# Editing a nanobody against a VapC family toxin

Our target is a bacterial VapC family toxin from a type II toxin-antitoxin system: MRLLLDTNVLLWTLAGSPRIDSVRELILSEESEIFVSTASWWEIAIKASIGKLDADVKTLRIAANDSGFFDLPVLGVHTETLSNLPLLHRDPFDRLIVAQAITEPMRLLTSDAALGAYSALVHRI

Our starting nanobody, numbered sequentially along the chain, is: EVQLVESGGGLVQPGGSLTLSCAASGFTFSEYAMAWYRQAPGKKRELVAFITKRGVIDYMDSVKGRFTISRDNAKNSVYLQMNSLRAEDTAVYYCAAGRIVGLPDSWGQGTLVTVSS

The two are predicted to dock like this:
Amino acid sequence: MRLLLDTNVLLWTLAGSPRIDSVRELILSEESEIFVSTASWWEIAIKASIGKLDADVKTLRIAANDSGFFDLPVLGVHTETLSNLPLLHRDPFDRLIVAQAITEPMRLLTSDAALGAYSALVHRI
Amino acid sequence: EVQLVESGGGLVQPGGSLTLSCAASGFTFSEYAMAWYRQAPGKKRELVAFITKRGVIDYMDSVKGRFTISRDNAKNSVYLQMNSLRAEDTAVYYCAAGRIVGLPDSWGQGTLVTVSS
Repeated sequence: MRLLLDTNVLLWTLAGSPRIDSVRELILSEESEIFVSTASWWEIAIKASIGKLDADVKTLRIAANDSGFFDLPVLGVHTETLSNLPLLHRDPFDRLIVAQAITEPMRLLTSDAALGAYSALVHRI
Repeated sequence: EVQLVESGGGLVQPGGSLTLSCAASGFTFSEYAMAWYRQAPGKKRELVAFITKRGVIDYMDSVKGRFTISRDNAKNSVYLQMNSLRAEDTAVYYCAAGRIVGLPDSWGQGTLVTVSS
């Protein structure tokens, strides 16, 4: 099963947060392949650069890779899907990540209830 | 059988230092991420520091610059050097191991650290 983590779920996982406990076994399953979007790394880098997040993107990317997570680059086909999404949500990173999940396809793990309106692929935690 | 055994906890004055050790057995130590968690009375257990199989390290904000995690793959051991200890560092400290950072599948029994004058 191909799982895409949104930015918050990624950060909570690497921080050891109990907020991901409901999906712990799903993430740990040997049948699961865990993906992280470049859009999430970009969002983290922006927030770190403006002081809204104390994070080192290089450290976190290596930690994700050492955990067996795959990078999911943003491709032109993802932006084609994005352009067809209704404006139900204004966060550009979340909308792009949802578009990637629909395009691939992948199951998107998120805590954001608003994203569920986009696709049945959205798994609210 | 996987075992993680912590040692080095105790009573220390504010500003003092302790070294925690964790001896691991029952798995291929070099292939696992290792971590220290802590749980203060009435609080949720929280990740203090991790070290990946390749030696990449990160810390929670409140301990950066005061705590140092390290691993010795030849001794199947992970360490936490705690300096400049504060009352808020008082907790039971747990060694943890897992394939995925932040999602340990093995835990030690814990060692108590008390920071008090």

Every structure and outcome here comes from comparing computed predictions, and nothing is measured.

## I100P

With I100P, the predicted association is strongly disfavored relative to the start, our first incumbent. Ile100, in the nanobody's CDR3, nestles against target Ile27, Leu28, Ser67 and Phe69. With proline, the binder can't be placed reliably, perhaps because the ring constrains the loop and covers less of this largely hydrophobic patch.

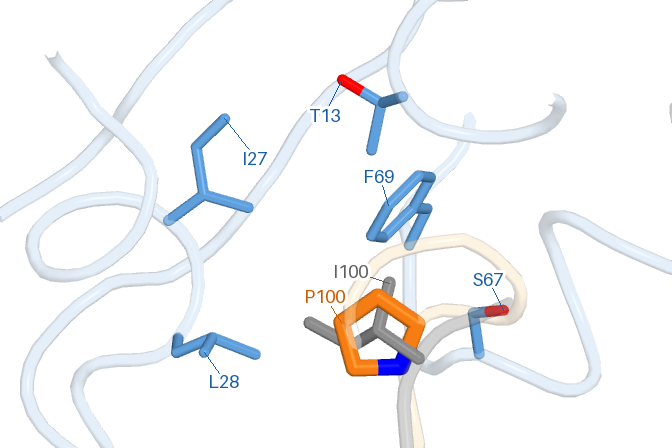
Here is I100P with target Thr13, Ile27, Leu28, Ser67 and Phe69 in blue, the old side chain in gray and the new one in orange. The close-ups each come from a single predicted structure, whose polar contacts are dashed; the discussion ignores those that don't recur across predictions.

## L103W

Our calculations indicate that L103W heavily disfavors complex formation. Leu103, also in CDR3, sits among target Thr13, Ile20, Ile27 and Leu28. Tryptophan yields no trustworthy arrangement of the two proteins. It is hydrophobic too, but its double ring is probably too bulky here.

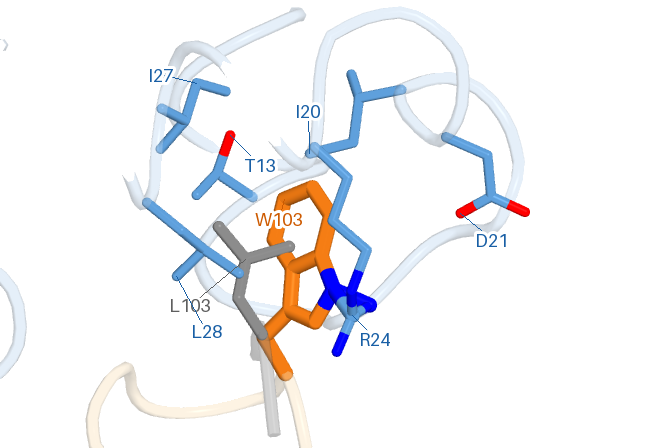
L103W appears with target Thr13, Ile20, Asp21, Arg24, Ile27 and Leu28.

## R54K+L103I

Now we model R54K+L103I, and it appears to impair binding severely. In CDR2, Lys54 keeps the arginine's packing and salt bridge with target Asp66 but loses its hydrogen bond to target Asn65. Binder Ile103 retains the leucine's neighbors and adds target Arg24. Those modest shifts hardly explain the drop, and we can't separate the two edits.

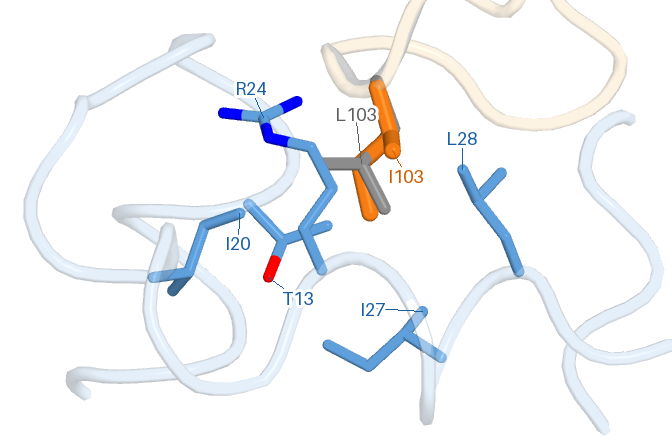
We see L103I beside target Thr13, Ile20, Arg24, Ile27 and Leu28.

## T52Y

For T52Y, the computed verdict is very detrimental. Thr52 in CDR2 rests against target Ala63 and Asp66, hydrogen-bonding to the aspartate. Tyrosine leaves the docking uncertain. It still offers a hydroxyl, but at the end of a large ring that likely won't fit so close to the target's helix.

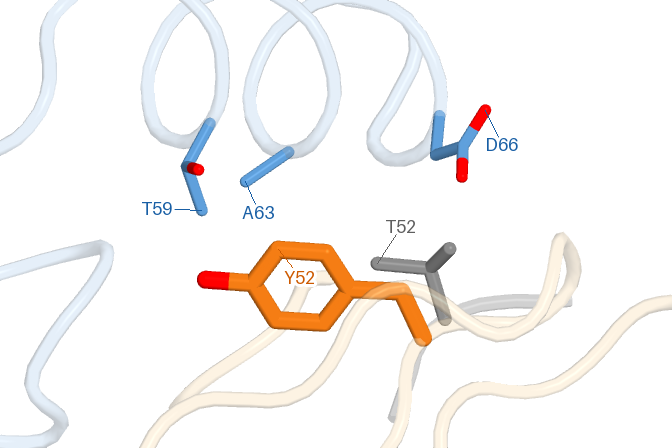
T52Y is drawn with target Thr59, Ala63 and Asp66.

## F50N+I100L

The F50N+I100L change seems to hurt predicted binding badly. In the incumbent, CDR2's Phe50 leans on target Ala63, while binder Ile100 covers the patch around target Ile27 and Phe69. The new design has no dependable placement. Either trading a ring for a polar amide or reshaping the CDR3 side chain could be responsible.

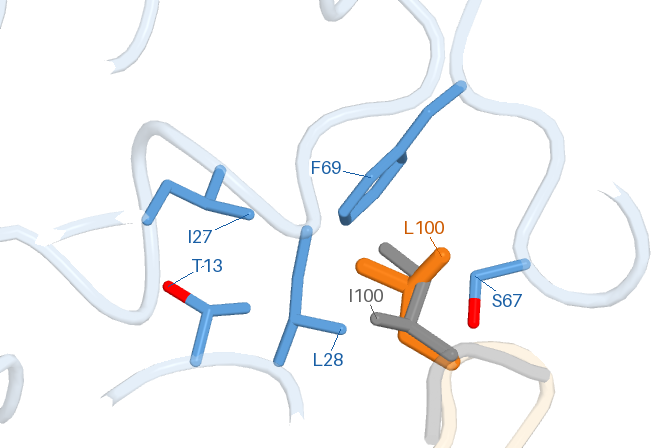
This view shows I100L with target Thr13, Ile27, Leu28, Ser67 and Phe69.

## D58K

In our screen, D58K is predicted to weaken binding. Asp58 in CDR2 lies against target Thr59, whereas lysine finds no lasting partner. The short side chain may simply sit better there, though reversing the charge could also matter.

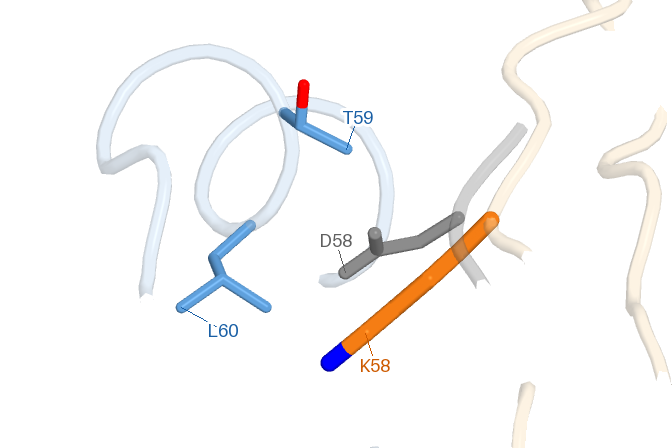
D58K is shown near target Thr59 and Leu60.

## G102D

For the binder carrying G102D, modeled association is far less favorable than the incumbent's. Gly102 in CDR3 only grazes target Thr13, Leu14 and Gly16, and with aspartate no convincing complex emerges. Glycine may be needed because space is tight, or because the loop takes a turn that other residues resist.

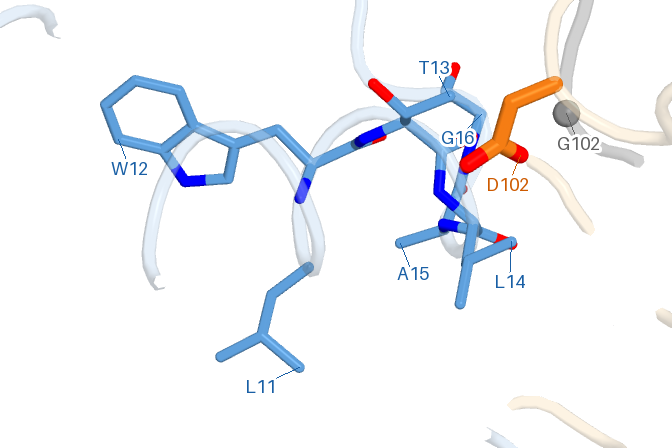
G102D is overlaid on the incumbent's pose, with target Leu11, Trp12, Thr13, Leu14, Ala15 and Gly16.

## I100L

Taken alone, I100L sharply disfavors complex formation in our calculations. The isoleucine's fit against target Ile27, Leu28, Ser67 and Phe69 gives way to an unresolved pose, even without F50N. Leucine has the same atoms, differently branched, so this patch apparently selects for shape as well as hydrophobicity.

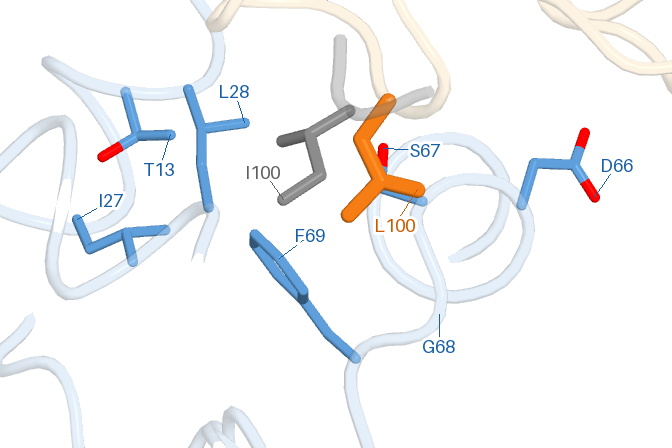
I100L is overlaid on the incumbent's pose, with target Thr13, Ile27, Leu28, Asp66, Ser67, Gly68 and Phe69.

## R54S

Here we model R54S, and it appears to enhance binding, so it becomes the incumbent. Binder Arg54 hydrogen-bonds to target Asn65, and meets target Asp66 through packing and a salt bridge. Serine swaps all that for a hydrogen bond to the same aspartate. Why might that pay? Plausibly, a short polar side chain costs less to hold still than a long, flexible one.

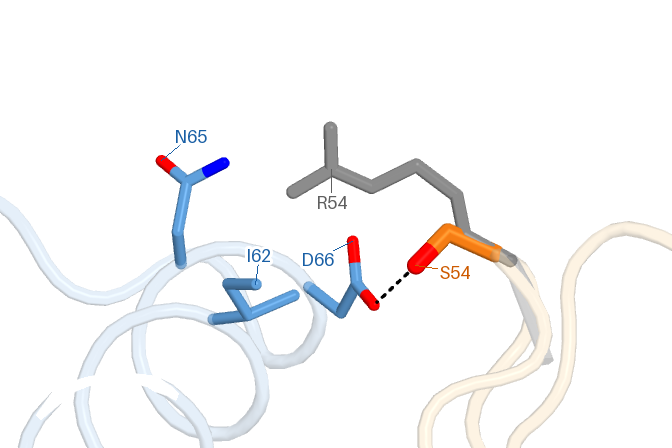
R54S appears alongside target Ile62, Asn65 and Asp66.

## V101I

Adding V101I to that incumbent is computed to be highly detrimental. Val101 in CDR3 touches target Leu14, and its backbone hydrogen-bonds to target Ser67. Isoleucine keeps both and also reaches target Ala63, so lost contacts don't explain the result. The extra carbon may crowd an already snug spot.

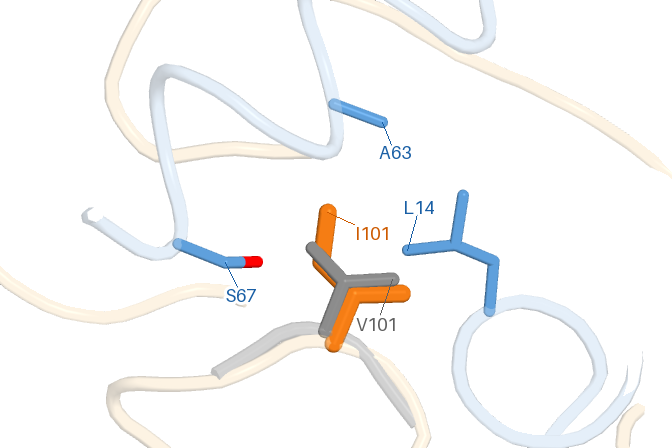
Here is V101I with target Leu14, Ala63 and Ser67.

## D105T

The D105T edit seems to help predicted binding, and we carry it forward with R54S. Asp105 in CDR3 merely brushes target Arg24, while threonine settles against target Leu28. Its methyl group presumably suits that leucine better than a carboxylate does. Elsewhere, compared with the incumbent, binder Leu47 picks up contact with target Gly16, and binder Arg99 loses its hydrogen bond to the backbone of target Leu28.

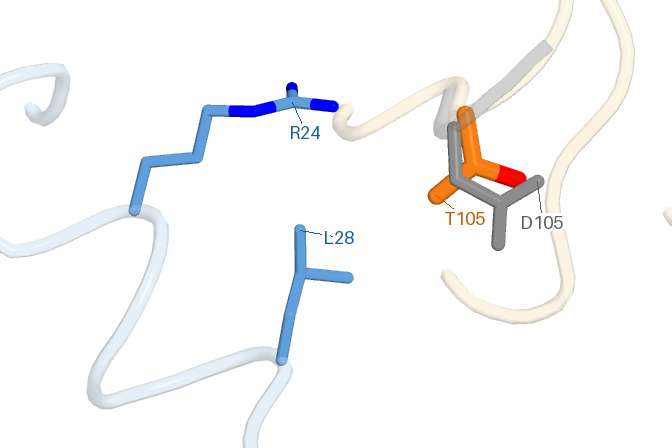
We see D105T with target Arg24 and Leu28.

## Y32K+I57T

Y32K+I57T is predicted to strengthen binding, and both edits join the incumbent. Position 32 in CDR1 makes no persistent target contact as tyrosine or lysine. Position 57 in CDR2 just skims target Thr59, before and after. The contacts don't account for this gain, and neither edit can claim it alone.

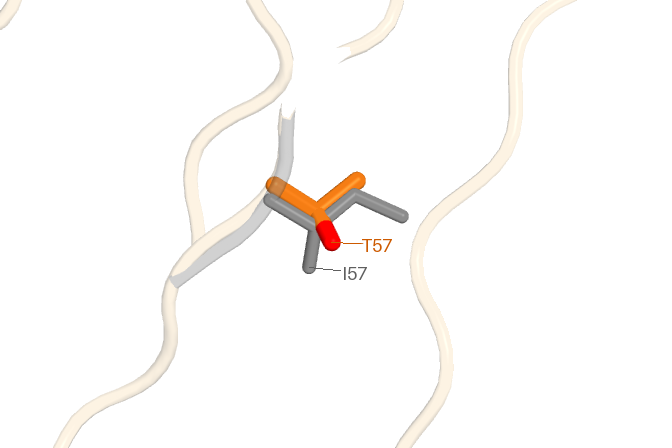
I57T is shown with no target residue near enough to draw.

## V101F+L103S

With V101F+L103S, the predicted association falls far behind the incumbent's. Binder Val101 ordinarily meets target Leu14, and binder Leu103 the cluster around target Ile20 and Ile27, but this design can't be positioned with confidence. We may be overfilling one hydrophobic site while emptying the other, although the effects aren't separable.

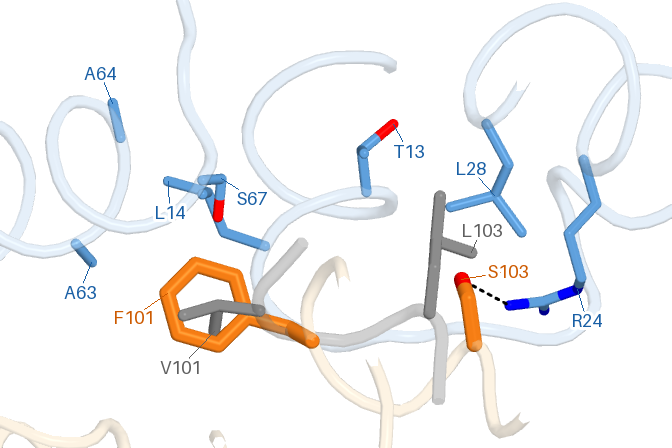
V101F+L103S is drawn with target Thr13, Leu14, Arg24, Leu28, Ala63, Ala64 and Ser67.

## V56W

Our calculations say V56W greatly disfavors complex formation. Val56 in CDR2 sits against target Thr59 and Ile62. Tryptophan keeps both, reaches target Lys58 and hydrogen-bonds to that threonine. But binder Thr52 loses target Ala63, binder Val101 loses target Leu14, and the salt bridge from binder Lys64 to target Asp54 breaks. The big ring probably levers the rest of the interface out of place.

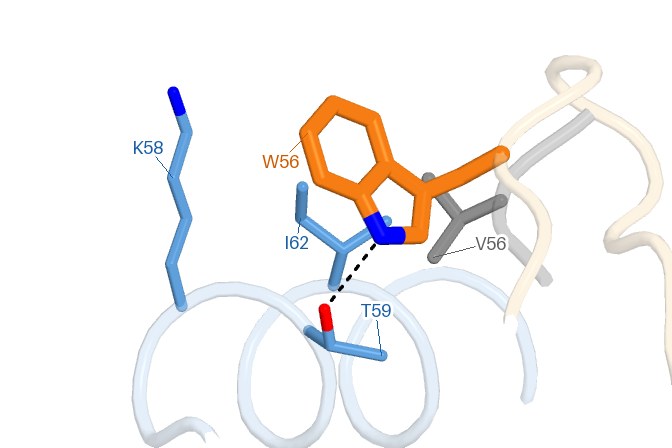
V56W appears with target Lys58, Thr59 and Ile62.

## F50A

When we model F50A, it appears to impair binding. Alanine gives up binder Phe50's contact with target Ala63. Binder Leu47 also parts from target Ala15, and binder Val56 and Asp58 from target Thr59, although binder Leu103 gains target Arg24. That suggests the ring helps seat its neighbors.

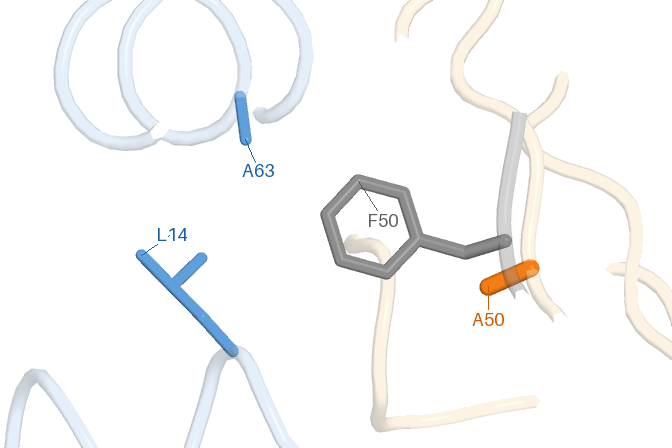
This view shows F50A with target Leu14 and Ala63.

## I100P+T105S

For I100P+T105S, the predicted verdict is severely detrimental. Binder Ile100 and Thr105 both lean on target Leu28 in the incumbent, and without them we get no credible pose. Proline was already damaging in the starting design, so it likely suffices here, and we can't judge the serine.

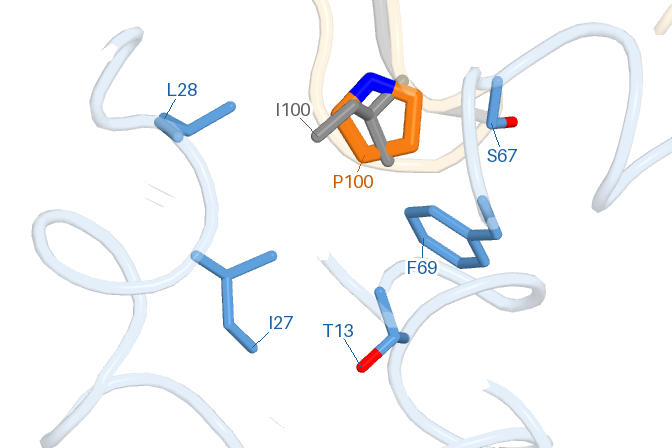
I100P is shown among target Thr13, Ile27, Leu28, Ser67 and Phe69.

## Y32K+R54S+I57T+D105T

Our best design carries Y32K+R54S+I57T+D105T. Its interface is confidently modeled, with binder Arg99 again hydrogen-bonded to the backbone of target Leu28, and it is predicted to bind far better than the start.

Its sequence is: EVQLVESGGGLVQPGGSLTLSCAASGFTFSEKAMAWYRQAPGKKRELVAFITKSGVTDYMDSVKGRFTISRDNAKNSVYLQMNSLRAEDTAVYYCAAGRIVGLPTSWGQGTLVTVSS

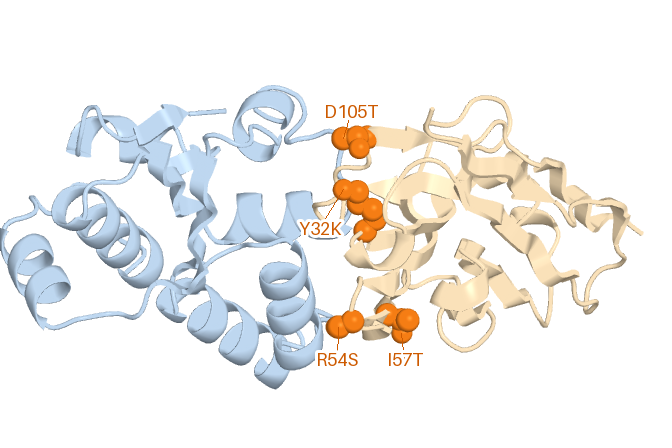
The whole complex shows the target in pale blue, the binder in pale orange and the side chains changed from the start as orange spheres.

So what does this target want? The predictions favor a precisely shaped, hydrophobic CDR3: Ile100 and Leu103 on the patch around target Ile27 and Leu28, Val101 on target Leu14, and glycine at 102. At binder position 105, they prefer threonine to aspartate.

In CDR2, they favor small hydroxyl side chains, Thr52 and Ser54, facing target Asp66, with aromatic Phe50 on target Ala63 and compact Val56 and Asp58 by target Thr59. Framework Leu47 adds packing and Lys64 a salt bridge, while binder Lys32 and Thr57 are supported only as a pair.

They argue against extra bulk at binder positions 52, 56, 101 and 103, alanine at 50, lysine at 58, aspartate at 102, and proline or even leucine at 100. In these models, fit seems to matter more than added contacts.